The target is an SLBB domain-containing protein from Pseudomonadota, possibly a single domain of it.

Target sequence: LGELRTMQVFVMGDAYKPGAYTVSALTTISQAIYYSGGFSESGALRDIQLKRGGQVIRKLDMYDLLLKGDASTDARLLPDDVVLIGSVRDTVSLDGEINRPAIYEVKPGETYKQVVQMAGG

Starting minibinder sequence: SRLRRLIRFRIESISELIDAIERGASPSELAAIVRRIMREAEGNEDVRNAYEFFAFLLDLISGPGYNPEVFARLLRFIRRRLAEE

The two are predicted to dock like this:
Amino acid sequence: LGELRTMQVFVMGDAYKPGAYTVSALTTISQAIYYSGGFSESGALRDIQLKRGGQVIRKLDMYDLLLKGDASTDARLLPDDVVLIGSVRDTVSLDGEINRPAIYEVKPGETYKQVVQMAGG
Amino acid sequence: SRLRRLIRFRIESISELIDAIERGASPSELAAIVRRIMREAEGNEDVRNAYEFFAFLLDLISGPGYNPEVFARLLRFIRRRLAEE
Repeated sequence: LGELRTMQVFVMGDAYKPGAYTVSALTTISQAIYYSGGFSESGALRDIQLKRGGQVIRKLDMYDLLLKGDASTDARLLPDDVVLIGSVRDTVSLDGEINRPAIYEVKPGETYKQVVQMAGG
Repeated sequence: SRLRRLIRFRIESISELIDAIERGASPSELAAIVRRIMREAEGNEDVRNAYEFFAFLLDLISGPGYNPEVFARLLRFIRRRLAEE
């Protein structure tokens, strides 16, 4: 019979409620963001860093999950980990056969063709 | 076209969930909606890429600490970033 285990992690940057959170030891990056209330209005879905001991050990791009169906970049947290949510820098609007264009984040060095390809175009 | 169908599927599915939350749907009702959406995505190659995202949402609904206000906020944020409605 195991004991309930919790740990402290930090969600920082452009989170809805940046701060320290007591979470279960099984908590992942994406879950910690959810527990912080999600993203602030300027929060970057594609610029999420996991820092441990002051080092960036993983980057999470939510477009992998959202657009490609790939959850493999999410990871479980360890005590004192910092989830750092960046700010949106660049966006592109997709136009065409839709009534309202979708706005997608663009990383430096990406083209709008590359972003459209990720969206399934 | 295919891009339009994929975008519409995500927007309509997210909107359906938001509407259900606003009407006071229980976690089990929300889970049933998400499972139907996942079956639709699995059976339609045009929208198959949506399957894992809705599976992630199902995990949030079914997991500890589910909060409808936070869940709706996350859904509205994602919808805005994907559709700009």

All structures and outcomes here are computed, so "better" and "worse" describe predictions rather than measured binding.

The first design carries R81T and is predicted to bind far worse than the start. In the binder's fourth helix, Arg81 hydrogen-bonds to the backbone of target Glu41 and Gly43, rests against Leu45 and forms a salt bridge with Glu105. Threonine is short and uncharged, and probably cannot reach these partners. The model finds no reliable placement for this binder, so the start remains the working design.

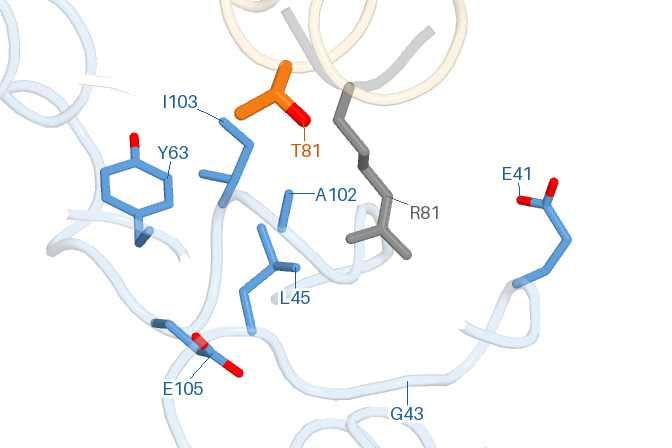
R81T near target Glu41, Gly43, Leu45 and Glu105, with the old side chain gray, the new one orange and target residues blue. These views use one predicted model apiece and draw its polar contacts as dashes; the discussion ignores those that don't recur across predictions.

With R4K, in the first helix, predicted affinity is essentially unchanged. Arg4 only grazes target Asn99, and lysine makes no lasting contact. Exchanging one positive side chain for another at the margin seems to matter little, and the edit is not kept.

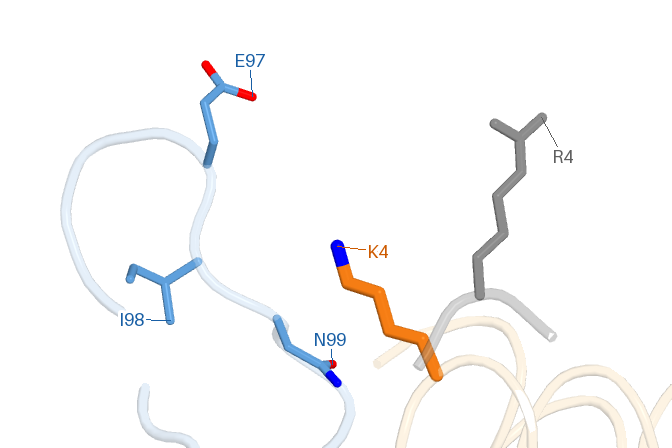
R4K beside target Glu97, Ile98 and Asn99.

Next comes I78T, in the fourth helix, which underperforms in silico. Both side chains touch target Leu66, but the binder shifts: its Leu74 and Phe77 also meet Leu66, while Arg81 loses its backbone partners. Threonine's smaller, more polar side chain is probably a poorer match for a leucine, and Ile78 stays.

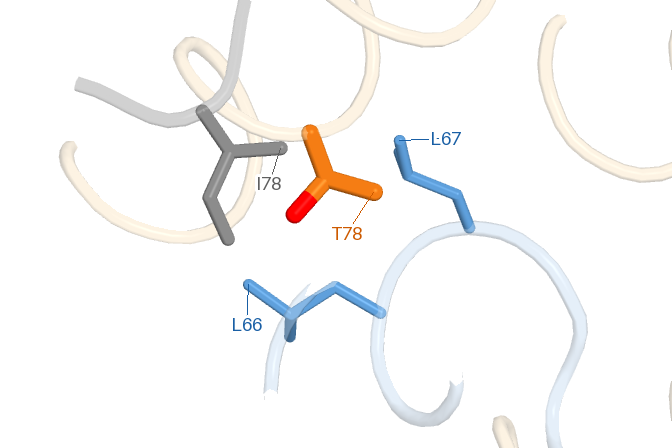
I78T with target Leu66 and Leu67.

The third-helix pair N49Y and F53M is predicted to bind worse. Asn49 skims target residues 67 to 69, whereas tyrosine lies against Gly120. Met53 retains the phenylalanine's contact with target Leu66 and adds a hydrogen bond between their backbones. These contacts do not explain the decline or single out either edit, and both are dropped.

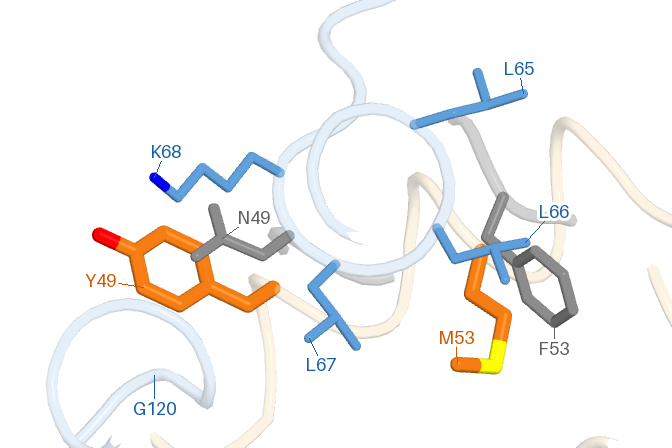
N49Y and F53M with target Leu66, Leu67, Lys68 and Gly120.

Combining V70N and F77H in the fourth helix gives much higher predicted affinity. Asn70 keeps valine's contacts with target Tyr34 and Gly37 and adds hydrogen bonds to the backbone of Tyr34 and Tyr35. His77 sits against target Phe39 and Leu45, as phenylalanine did, but also touches Glu41 and hydrogen-bonds to the Gly43 backbone. A ring with polar nitrogens plausibly suits a loop offering both hydrophobic side chains and exposed backbone.

Binder Arg81 gives up its bonds to that loop, so those bonds appear dispensable here. This comparison cannot divide the credit between the edits, and both enter the working design.

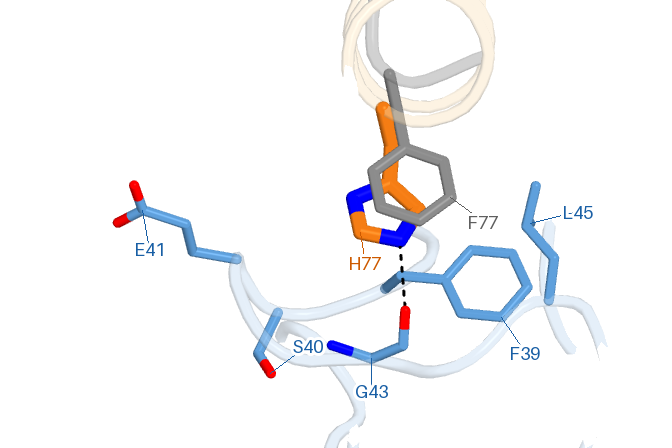
F77H among target Phe39, Ser40, Glu41, Gly43 and Leu45.

L60V, in the third helix, is predicted to bind far worse than this new working design. Valine still touches target Tyr34, but binder Asn70 loses its bond to the Tyr35 backbone and binder Ile7 leaves Tyr104. Leucine's extra reach may be needed to seat the binder against the tyrosine ring, and it is retained.

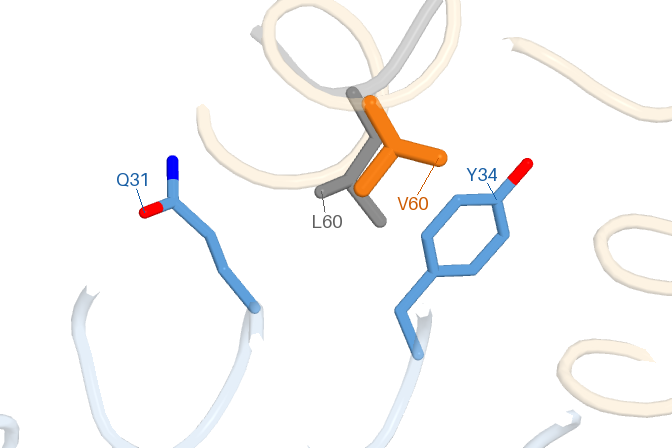
L60V beside target Gln31 and Tyr34.

The design with L57V and E84Q underperforms heavily in silico and is discarded. Position 57, in the third helix, has no persistent target contact with either side chain. In the fourth helix, Glu84 touches target Ile103 and glutamine does not. Valine might disturb the binder's own helices, but the contacts leave so large a drop unexplained.

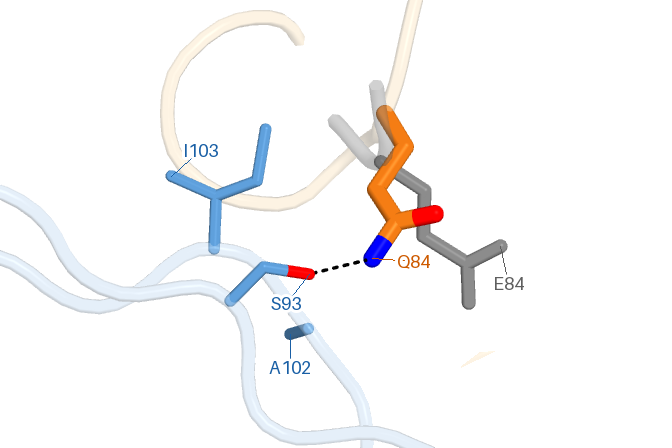
E84Q near target Ser93, Ala102 and Ile103.

Predicted affinity is also much lower with N67I and F71T. In the loop before the fourth helix, binder residue 67 keeps its backbone hydrogen bond to target Tyr34, and isoleucine adds packing there. Within that helix, Thr71 replaces phenylalanine's packing on Tyr34 with a hydrogen bond, and the binder moves. Losing the aromatic partner is a plausible cost, though the edits are not tested separately. Neither is kept.

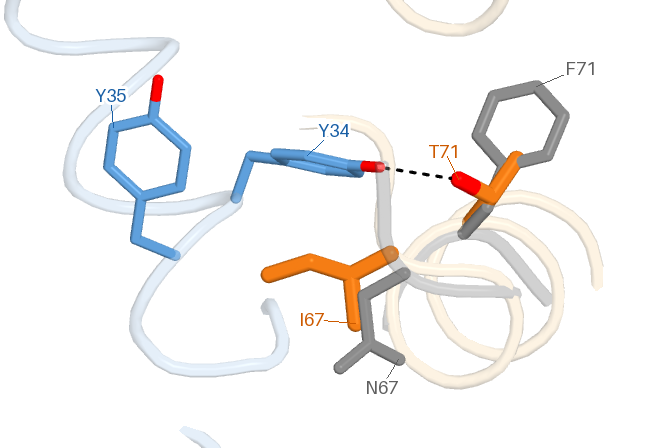
N67I and F71T with target Tyr34 and Tyr35.

E52L with A83K is predicted to bind much worse. In the third helix, Leu52 keeps glutamate's contact with target Gly69 and adds Val115. In the fourth, Ala83 brushes target residues 101 to 103, while lysine finds no regular partner. The binder repositions, perhaps because both edits make it more positive, but the cause is unclear and the pair is dropped.

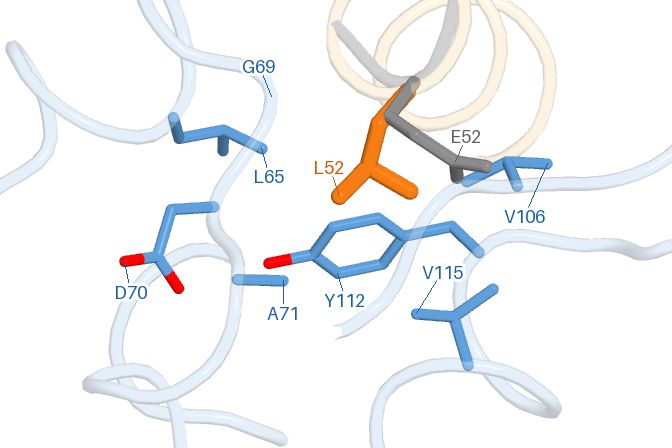
E52L near target Leu65, Gly69 and Val115, with the old binder superimposed on the new pose.

R10L, in the first helix, strongly outperforms the working design in silico. Arg10 lies against target Leu66 and Leu67 and hydrogen-bonds to the Leu66 backbone, whereas leucine makes only glancing contact with them. The binder settles differently: its Leu3 and Ile7 leave target Val116 and Tyr104, its Leu3 and Leu6 gather on Leu67, and its Asn49 bonds to the Leu67 backbone. Removing a long, charged side chain may let the helix fit this hydrophobic patch more comfortably. R10L joins V70N and F77H in the working design.

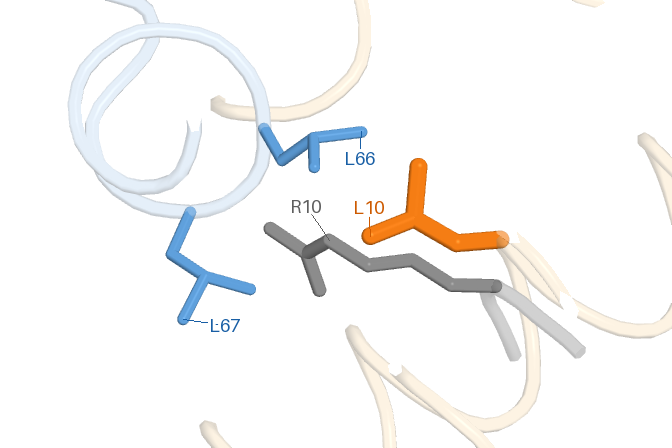
R10L with target Leu66 and Leu67.

After F56Y, in the third helix, predicted affinity stays about level. Tyrosine preserves phenylalanine's packing against target Ser30 and Leu65 and adds a hydrogen bond to the Ser30 backbone. That bond may merely repay the cost of taking the hydroxyl out of water. Phe56 is retained.

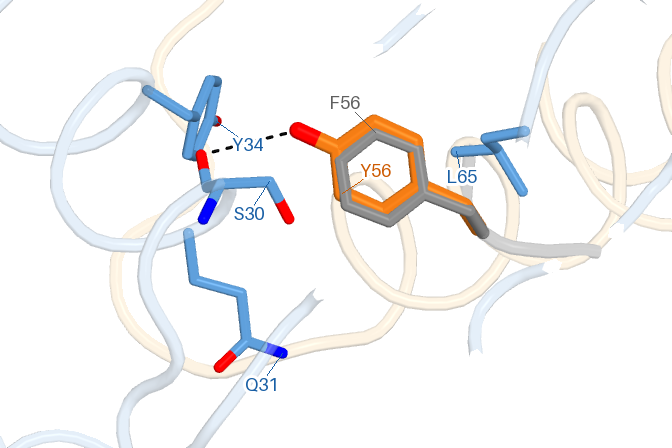
F56Y with target Ser30, Gln31, Tyr34 and Leu65.

The fourth-helix edits N70H and A83Y are predicted to bind worse together. His70 reproduces asparagine's packing and its bonds to the backbone of target Tyr34 and Tyr35. Tyr83 grazes target Tyr104, where alanine had no stable contact. Nothing in these contacts accounts for the loss, and the working design stands.

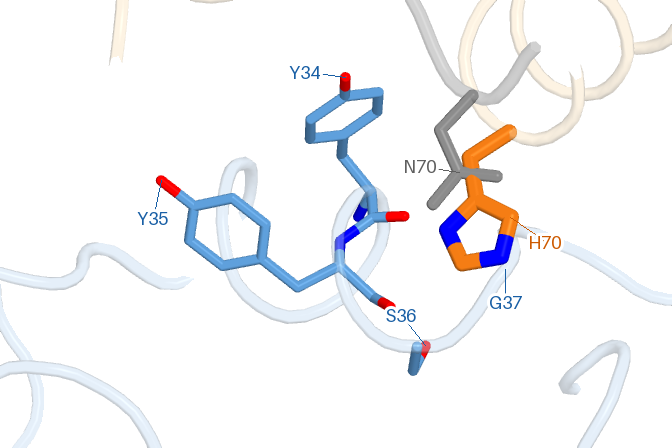
N70H beside target Tyr34, Tyr35, Ser36 and Gly37.

With F53R and F56R, predicted affinity is far lower. These third-helix phenylalanines together cover target Ser30, Leu65 and Leu66, and with arginines in their place no dependable complex is modelled. Burying positive charges against leucines is probably too costly, although the share of each edit is unknown. Both are rejected.

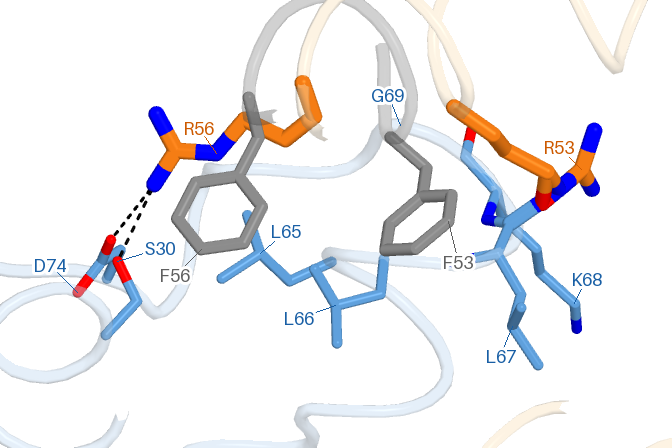
F53R and F56R near target Ser30, Leu65 and Leu66.

N70A performs about as well as the working design in silico. Alanine still touches target Tyr34 and Gly37 but lacks asparagine's hydrogen bonds, so those bonds seem to contribute little here. This hints that His77 supplied much of the earlier paired gain, though F77H is never tested alone. Asn70 stays.

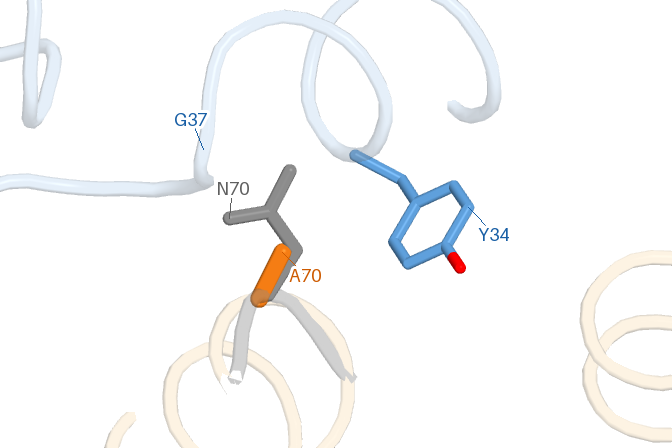
N70A with target Tyr34 and Gly37, the old binder overlaid on the new pose.

A design pairing I78Y and R81Q in the fourth helix is predicted to bind far worse. Both positions keep contact with target Leu45, but Tyr78 trades Leu66 for Met62, and Gln81 loses Val88 while its backbone bonds to Tyr63. Binder His77 and Glu85 lose hydrogen bonds to target Ser40 and Tyr63, respectively. Extra bulk at 78, a shorter, neutral side chain at 81, or both may unsettle this helix. Neither edit is carried forward.

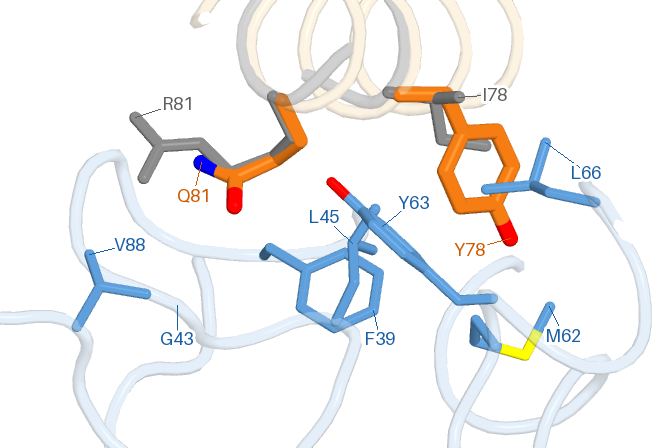
I78Y and R81Q among target Leu45, Met62, Tyr63, Leu66 and Val88.

L6Y with A83I underperforms in silico. In the first helix, Tyr6 keeps leucine's contact with target Leu67 and bonds to the Leu66 backbone, while Ile83 just reaches target Ile103. The binder shifts, its Leu3 and Asn49 lose their packing on Leu67, and its Leu3 and Ile7 return to Val116 and Tyr104. This resembles a reversal of the rearrangement seen with R10L, which may explain the decline. Both edits are dropped.

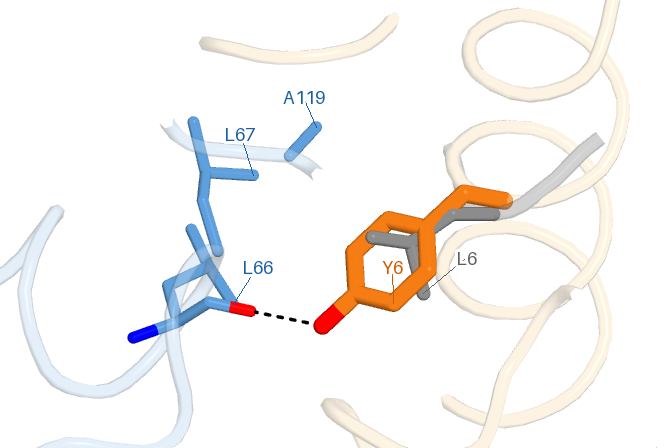
L6Y near target Leu66, Leu67 and Ala119, with the old binder placed on the new pose.

The best design overall therefore carries R10L, V70N and F77H. It is predicted to bind far better than the start, with a confidently modelled interface.

Final sequence: SRLRRLIRFLIESISELIDAIERGASPSELAAIVRRIMREAEGNEDVRNAYEFFAFLLDLISGPGYNPENFARLLRHIRRRLAEE

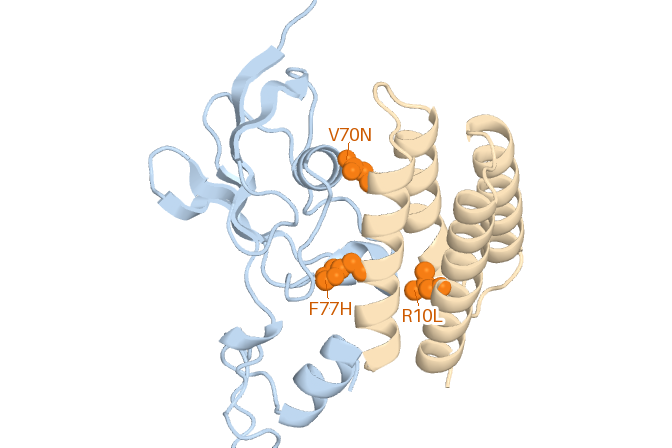
The final complex, with the target pale blue, the binder pale orange and side chains that differ from the start shown as orange spheres.

The predictions favor hydrophobic cover for the target's Leu65, Leu66 and Leu67, supplied by binder Leu3, Leu6, Phe53, Phe56 and Ile78, with leucine rather than arginine nearby at position 10. Position 56 accepts either aromatic residue tried. Against target Tyr34, they favor a full-length leucine at binder position 60 and probably an aromatic ring at 71, while 70 accepts asparagine or alanine. Along the target's loop from Phe39 to Leu45, the favored arrangement has histidine at binder position 77, combining packing with backbone hydrogen bonds, and a long arginine at 81.

The predictions argue against placing charges on the leucine patch and against shortening binder residues 60, 78 or 81. Larger residues at 83 appear only in losing pairs, so their own effect is uncertain. An added hydrogen bond is not enough reason to keep an edit: on this target, predicted affinity seems to depend more on how well the helices sit against the hydrophobic side chains.